Biochemist: The target is a thioesterase domain-containing protein from Mycobacteriales, possibly just one domain of it, and the binder is a nanobody.

Target sequence: MLSESGPMSRPMQTTPGHLLGQMGFRDVLDTDDELIVEMDNRPDLTNTRGALQGGLVATLVDIAAGRLAGRHVGPGQDVTTADMNIHYLAPIVAGPARAVATIVRAGRRLIVTSVDVVDAGRDRLAARATLSFAVLDSR

Starting nanobody: QVQLQESGGGLVQAGGSLRLSCKASGIISDDDLITWYRQAPGKERELVALIVSEDKKHTVDSVKGRFTISRDNVQNTVYLEMNNLKPEDTAVYYCNAYDRESGDFYWGQGTQVTVSS

In silico complex, binder last:
């Protein structure tokens, strides 16, 4: 007897038990030059006012941008965050928090990305960020 | 200023098909994110599908294979093709445009879809 489970579109896989795997990231769009990742506004992730912790917003931003930037390097290369500038424009109180990441410029040694974070339950731009990634050779 | 209007809703038997339209009064930029949501009575609204371009689109798992989102730039319209409809698809369907440059959202008024057994 075969237990049949049809293929189920899943959020981006993370290592079980890892902190990032516990945050509940879900891929909504995953292409070479645009990536959209969501996370729920769970009570265990909010500050005392019920808004998603600003540091977790920054984590979502860095994960989305870094994954996207990593798609633009060659074999034997990786990326590391060189800087992040983030403007918190409104609290995320309904969620999900939706990070919309795009490539601004993919250079040989530097990749620049832009990320908008939206409170999708309130139709509100909650944060806007620019990140630079240094391209590193593996070894 | 962009205004959106949904159309194409109605009453349909289970297994039937509908095509929803989201027509914009202004030009929808190539960078704009267009999203279909639905909201059933007593439930929170939920994402159904989204599109930036024909090669950058997504349909949620619960409707994957049954619903298809598409964009017609000549008619300035985004479509949601809904096939093999089920009673649980009954909801008001809304389209939404997110203007990435301004950070503003635009909504339509919604169109009712009712799927009877």
């Amino acid at each position: 007897m075969l237990s049949e489970s049809g293929p189920m579109s899943r959020p981006m896989q993370t290592t079980p038990g890892h902190l990032l795997g516990q945050m509940g990231f879900r891929d909504v769009l995953d292409t070479d030059d645009e990536l959209i990742v969501e996370m729920d506004n769970r009570p265990d992730l909010t500050n005392t006012r019920g808004a998603l912790q600003g540091g977790l917003v920054a984590t979502l931003v860095d994960i989305a941008a870094g994954r996207l930037a990593g798609r633009h390097v060659g074999p034997g290369q990786d990326v590391t965050t060189a800087d992040m500038n983030i403007h918190y424009l409104a609290p995320i109180v309904a969620g999900p928090a939706r990070a919309v990441a795009t490539i601004v410029r993919a250079g040989r040694r530097l990749i620049v990305t832009s990320v908008d974070v939206v409170d999708a339950g309130r139709d509100r731009l909650a944060a806007r960020a620019t990140l630079s990634f240094a391209v590193l050779d593996s070894r | 200023q962009v205004q959106l209007q949904e159309s194409g809703g109605g009453l349909v038997q289970a297994g039937g098909s509908l095509r929803l339209s989201c027509k914009a009064s202004g030009i929808i930029s190539d960078d704009d994110l267009i999203t279909w949501y639905r909201q059933a009575p007593g439930k929170e609204r939920e994402l159904v599908a989204l599109i930036v371009s024909e090669d950058k689109k997504h349909t949620v798992d619960s409707v994957k294979g049954r619903f298809t989102i598409s964009r017609d730039n000549v008619q300035n319209t985004v479509y949601l093709e809904m096939n093999n409809l089920k009673p649980e698809d009954t909801a008001v369907y809304y389209c939404n445009a997110y203007d990435r440059e301004s950070g503003d959202f635009y909504w339509g008024q919604g169109t009712q879809v009712t799927v009877s057994s």

Where does it sit?

Structural biologist: On a set of strands and adjoining loops. Numbering each chain sequentially, CDR2 lies against the target's Val28 to Glu34, while CDR3 meets its Asp116, Val118, Asp123, Arg124 and Arg128. All structures and outcomes here are computed, and none has been tested experimentally.

Biochemist: What does Val52Ile/His58Tyr do in the nanobody's CDR2?

Structural biologist: The pair is predicted to stabilize the complex and is kept. Ile52 rests against the target's Glu34, which valine only grazed. Tyr58 stays on the target's Val28 but loses histidine's hydrogen bond to that backbone. Fuller packing may help, though neither swap is tested alone.

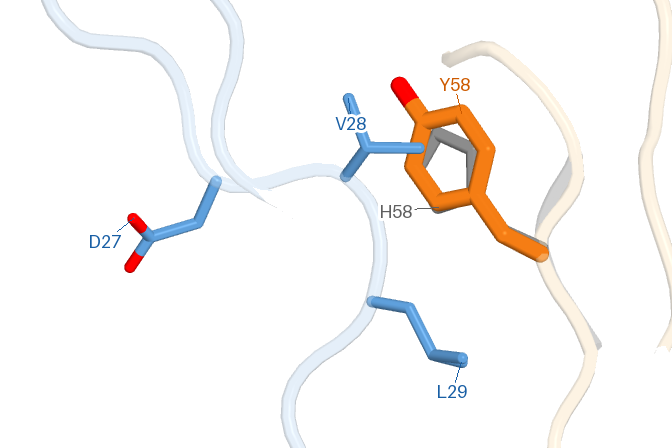
His58Tyr beside the target's Asp27, Val28 and Leu29, with the old side chain gray, the new one orange and the target blue. Here and below, any dashes link polar atoms that lie close in one sampled model; the discussion ignores those that don't recur across predictions.

Biochemist: And Lys56Asn on top of that?

Structural biologist: It is predicted to destabilize the complex greatly. Asn56 hydrogen-bonds to the target's Thr31 and Glu34, but the salt bridge to its Asp33 goes, as does one from the binder's Arg100 to Glu34. In this setting, the new bonds apparently cannot repay those losses.

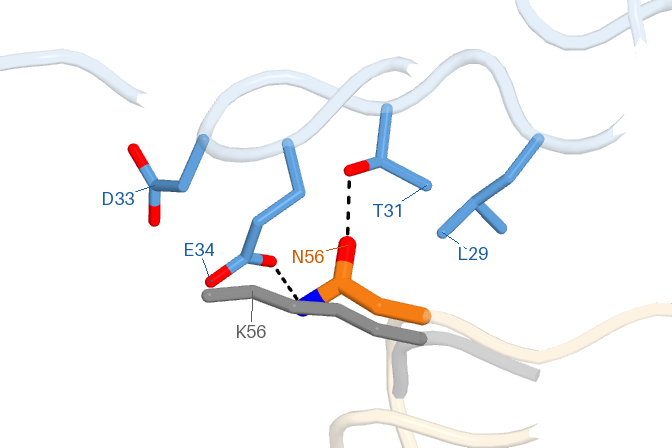
Lys56Asn with the target's Leu29, Thr31, Asp33 and Glu34.

Biochemist: What about Glu101Tyr, in CDR3?

Structural biologist: Predicted stability is about unchanged, so Glu101 stays. Tyr101 makes a backbone hydrogen bond to the target's Arg128, which needs no particular side chain, and the binder's Arg100 gains a bond to the target's Thr102.

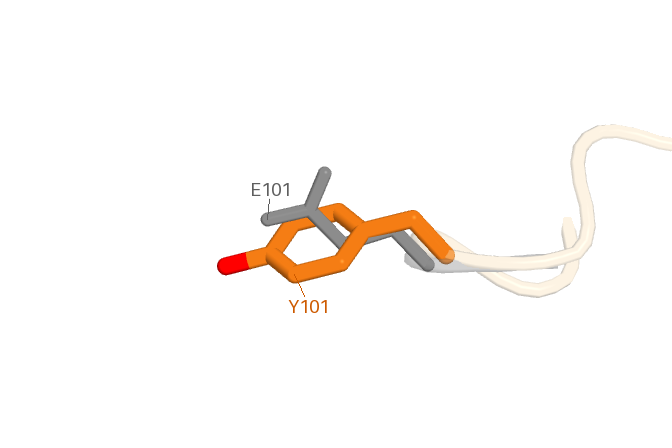
Glu101Tyr, with no target residue near enough to draw.

Biochemist: How does Lys56Asp/Tyr98Asp/Gly103Leu fare?

Structural biologist: It is predicted to destabilize the complex severely, leaving no reliable pose. Lys56 paired with the target's Asp33, and Tyr98 bonded to its Asp116, so both new aspartates would face like charges. Repulsion is plausible, but Leu103 could also contribute.

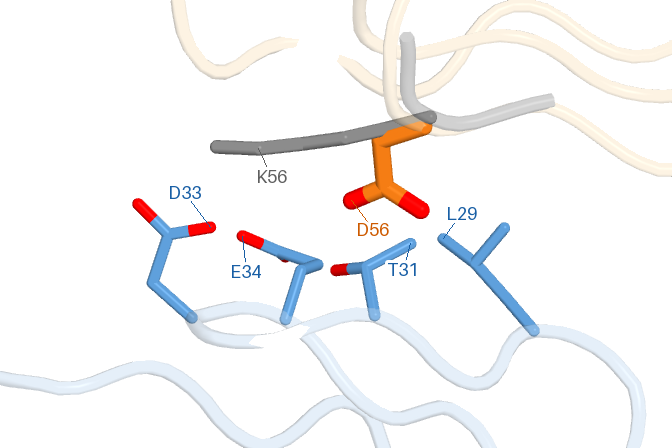
Lys56Asp laid onto the earlier pose, near the target's Thr31, Asp33 and Glu34.

Biochemist: Arg100Lys/Phe105Asn?

Structural biologist: Again a large predicted destabilization, with no dependable placement. Arg100 bridged to the target's Glu34, and Phe105 lay across its Val118, Asp123 and Arg124. Lysine keeps the charge with fewer ways to hydrogen-bond, while asparagine gives up the ring.

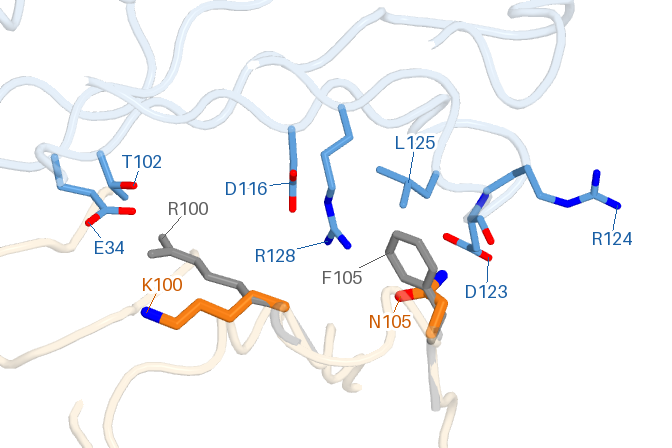
Arg100Lys/Phe105Asn overlaid on the earlier pose, with the target's Glu34, Asp116, Asp123 and Arg124.

Biochemist: What does Phe105Gln do alone?

Structural biologist: This single swap is predicted to destabilize the complex sharply, and the pose becomes uncertain. A flexible, polar amide probably cannot cover the target's Val118 and its neighbors as the flat, nonpolar ring does.

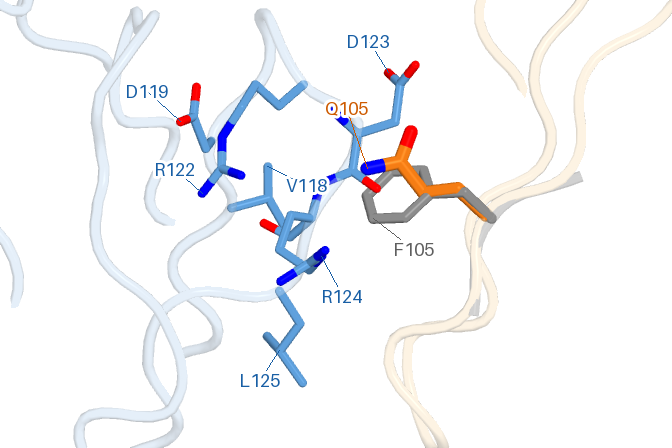
Phe105Gln on the earlier pose, beside the target's Val118, Asp123 and Arg124.

Biochemist: And Tyr58Leu/Gly103Asn/Phe105Trp?

Structural biologist: Together they are predicted to destabilize it heavily, with no trustworthy pose. Leucine removes the ring on the target's Val28, asparagine adds a side chain near its Leu125 and Arg128, and tryptophan enlarges the ring on its Val118. Any could be responsible.

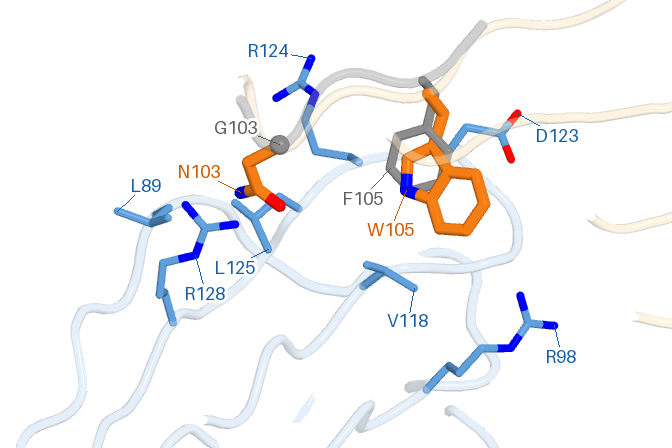
Gly103Asn/Phe105Trp on the earlier pose, with the target's Val118, Arg124, Leu125 and Arg128.

Biochemist: What happens with Asn96Ile, in CDR3?

Structural biologist: It is predicted to stabilize the complex and joins the best design so far. Asparagine hardly reached the target's Asp123, whereas isoleucine packs against it. The branched hydrocarbon probably fills spare room, even though its neighbor is charged.

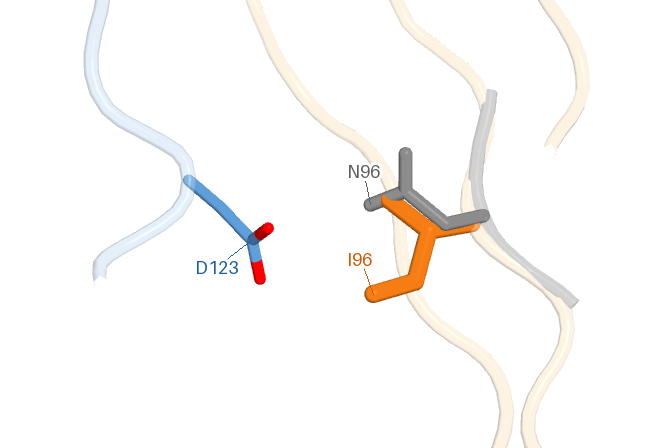
Asn96Ile next to the target's Asp123.

Biochemist: Lys56Arg/Tyr58Phe/Tyr98Asn?

Structural biologist: The prediction is strong destabilization. Phe58 still covers the target's Val28, but Arg56 bridges only to its Glu34, where lysine now reached Asp33 too. Asn98 loses the bond to the target's Asp116 and just brushes Val118. Either loss could matter.

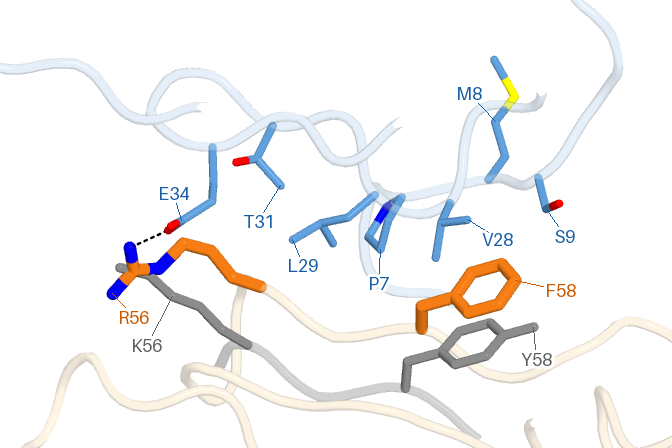
Lys56Arg/Tyr58Phe with the target's Val28, Leu29, Thr31 and Glu34.

Biochemist: How about Tyr98Phe/Arg100Asp/Gly103Ser?

Structural biologist: This design is predicted to destabilize the complex greatly, and the nanobody docks differently, with Phe98 and Ser103 against the target's Tyr88. Removing the hydroxyl that can bond to the target's Asp116 and reversing the charge facing its Glu34 may undo the original fit.

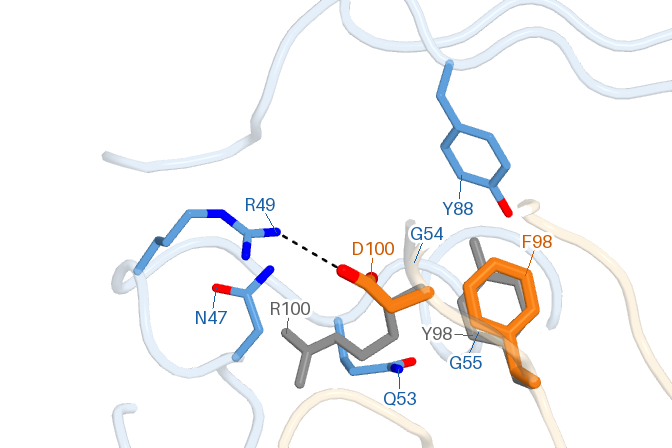
Tyr98Phe/Arg100Asp with the old binder laid onto the new pose, near the target's Gln53, Gly54, Gly55 and Tyr88.

Biochemist: What of Ile52Thr/Glu54Leu/Lys56Asn, all in CDR2?

Structural biologist: These are predicted to stabilize the complex, and all three carry forward. Thr52 adds a hydrogen bond to the target's Glu34. Leu54 lies against its Asp33 and Glu34, where glutamate had no lasting contact, and Asn56 bonds to both and to Thr31. The binder's Arg100 gains a salt bridge to the target's Asp116.

Asn56 fared poorly alone, so its value appears to depend on its neighbors. Removing a negative charge near this acidic loop may make lysine dispensable.

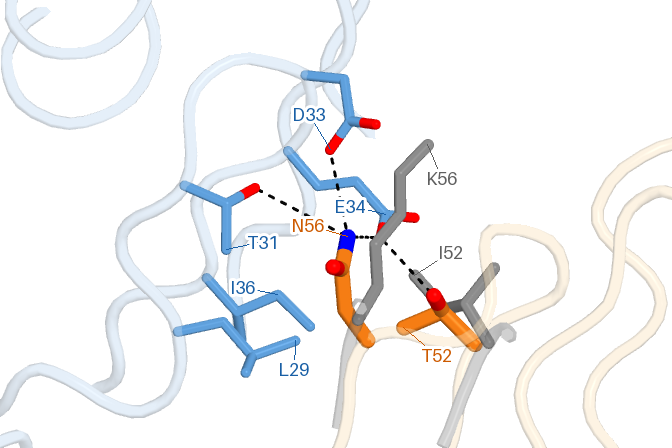
Ile52Thr/Lys56Asn with the target's Thr31, Asp33, Glu34 and Ile36.

Biochemist: Then Tyr58Lys/Phe105Asp?

Structural biologist: Severe destabilization is predicted, without a credible pose. Charges replace the rings on the target's Val28 and Leu29 and on its Val118, and burying them there is probably costly.

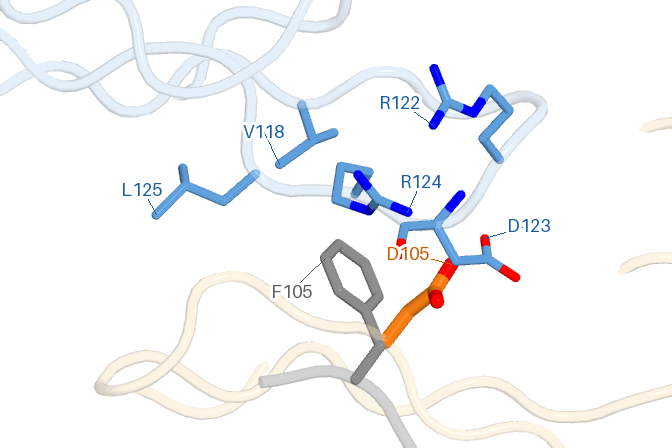
Phe105Asp on the earlier pose, near the target's Val118, Asp123 and Arg124.

Biochemist: Asn56Tyr/Phe105Tyr?

Structural biologist: They are predicted to destabilize the complex. Tyr105 keeps phenylalanine's contacts, but Tyr56 bonds only to the target's Asp33, dropping Thr31 and Glu34. The binder's Asp31 also nears that Glu34, a like charge, and its Tyr98 loses a bond to the target's Arg128. The thinner bonding may explain the decline.

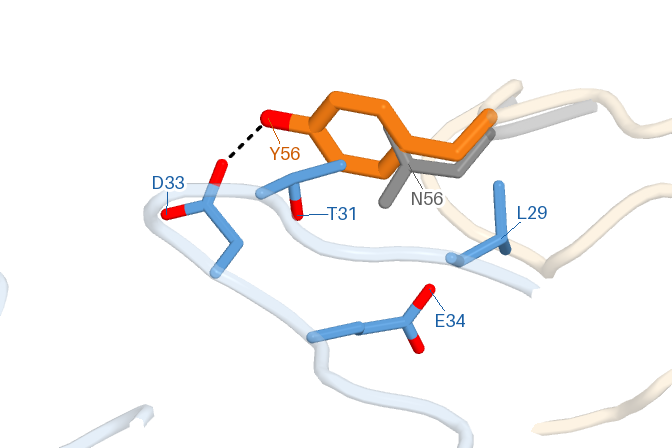
Asn56Tyr with the target's Leu29, Thr31, Asp33 and Glu34.

Biochemist: And Asn56Lys/Tyr58His/Ile96Asn?

Structural biologist: Restoring these starting residues is predicted to destabilize the complex greatly. Lys56 trades asparagine's hydrogen bonds for a salt bridge to the target's Asp33. His58 regains the bond to the target's Val28 backbone but leaves Leu29, and Asn96 loosens the contact with its Asp123. The losses may add up.

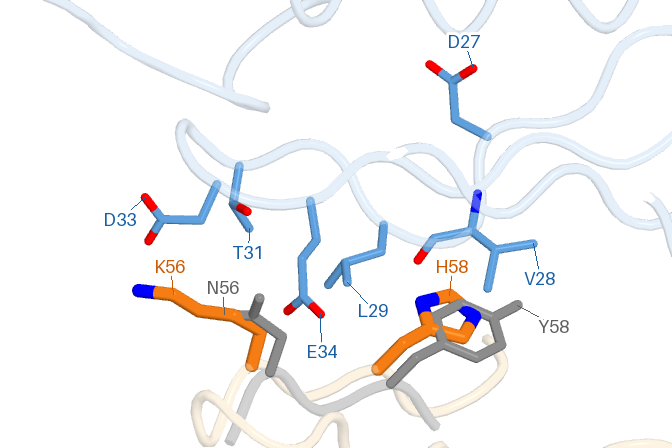
Asn56Lys/Tyr58His with the target's Val28, Leu29, Thr31 and Asp33.

Biochemist: Leu54Ser/Tyr58His/Glu101Ala?

Structural biologist: Predicted stability holds about level, and the best design so far stands. Ser54 replaces packing with a hydrogen bond to the target's Asp33, His58 again bonds to its Val28 backbone, and Ala101 makes no persistent contact. Histidine therefore seems tolerable in this company.

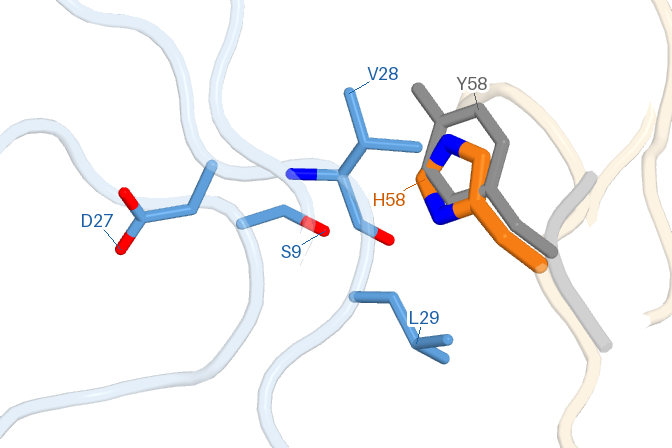
Tyr58His beside the target's Asp27, Val28 and Leu29.

Biochemist: What does Ile96Phe/Tyr98Gly/Phe105Tyr do?

Structural biologist: It is predicted to destabilize the complex drastically, and no convincing pose emerges. Glycine removes the side chain spanning the target's Asp116, Val118 and Arg128, while Phe96 might crowd its Asp123. Tyr105 allowed a pose before, so I suspect the other swaps more.

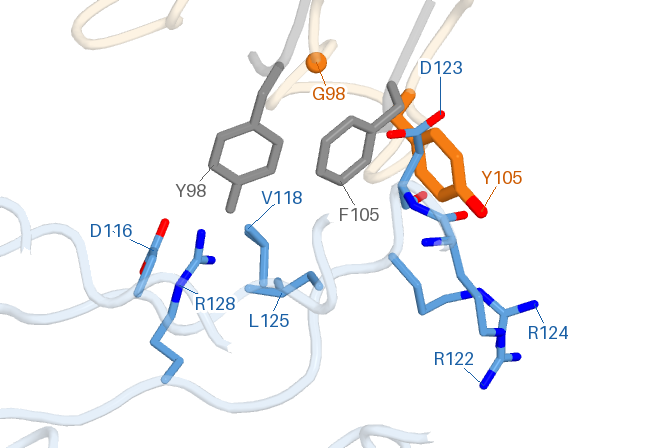
Tyr98Gly/Phe105Tyr on the earlier pose, with the target's Asp116, Val118, Asp123 and Arg128.

Biochemist: And Tyr98Lys/Arg100Lys?

Structural biologist: A large destabilization is predicted, and the pose shifts. Both original residues engaged the target's Asp116 and Arg128, but neither lysine holds a contact, and CDR2 loses some packing on its Val28 and Leu29. Positive charge alone seems insufficient here.

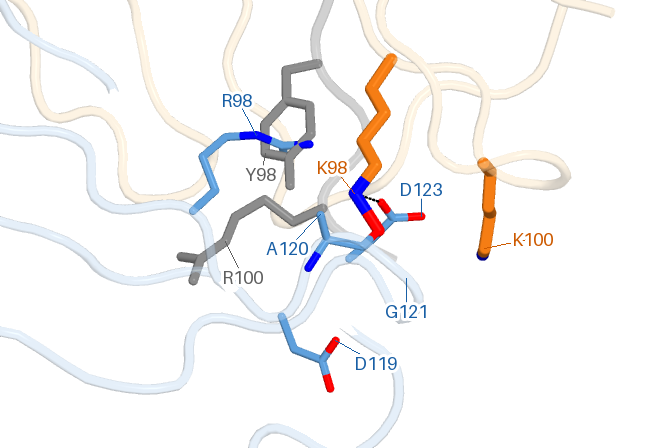
Tyr98Lys/Arg100Lys with the old binder laid onto the new pose, near the target's Arg98, Asp119 and Asp123.

Biochemist: Which design comes out best overall?

Structural biologist: The one carrying Val52Thr/Glu54Leu/Lys56Asn/His58Tyr/Asn96Ile. It is predicted to form a far more stable complex than the start, with a confidently modelled interface.

Final nanobody: QVQLQESGGGLVQAGGSLRLSCKASGIISDDDLITWYRQAPGKERELVALITSLDNKYTVDSVKGRFTISRDNVQNTVYLEMNNLKPEDTAVYYCIAYDRESGDFYWGQGTQVTVSS

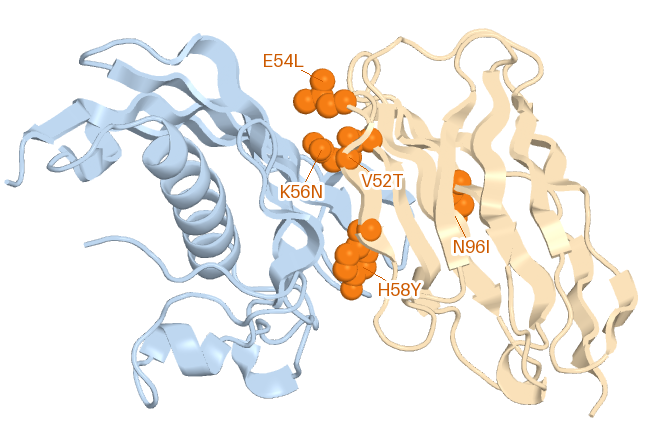
The final complex, with the target pale blue, the binder pale orange and the changed side chains as orange spheres.

Biochemist: So what does this target want from a binder?

Structural biologist: In CDR3, the predictions favor Phe105 over the target's Val118, Ile96 against its Asp123, and Tyr98 and Arg100 engaging its Asp116 and Arg128. Every design replacing Tyr98, Arg100 or Phe105 fares worse, though only Phe105 is tested alone. Binder position 101 looks permissive.

In CDR2, they favor Thr52, Leu54 and Asn56 together, offering neutral hydrogen bonds and packing to the target's acidic loop, plus a ring at 58 over its Val28. The framework's Tyr37 and Arg45, never varied, hold the target's Arg98 and Asp123.

They argue against small polar or charged replacements for the binder's rings, acids facing the target's acids, and installing Asn56 without its neighboring swaps.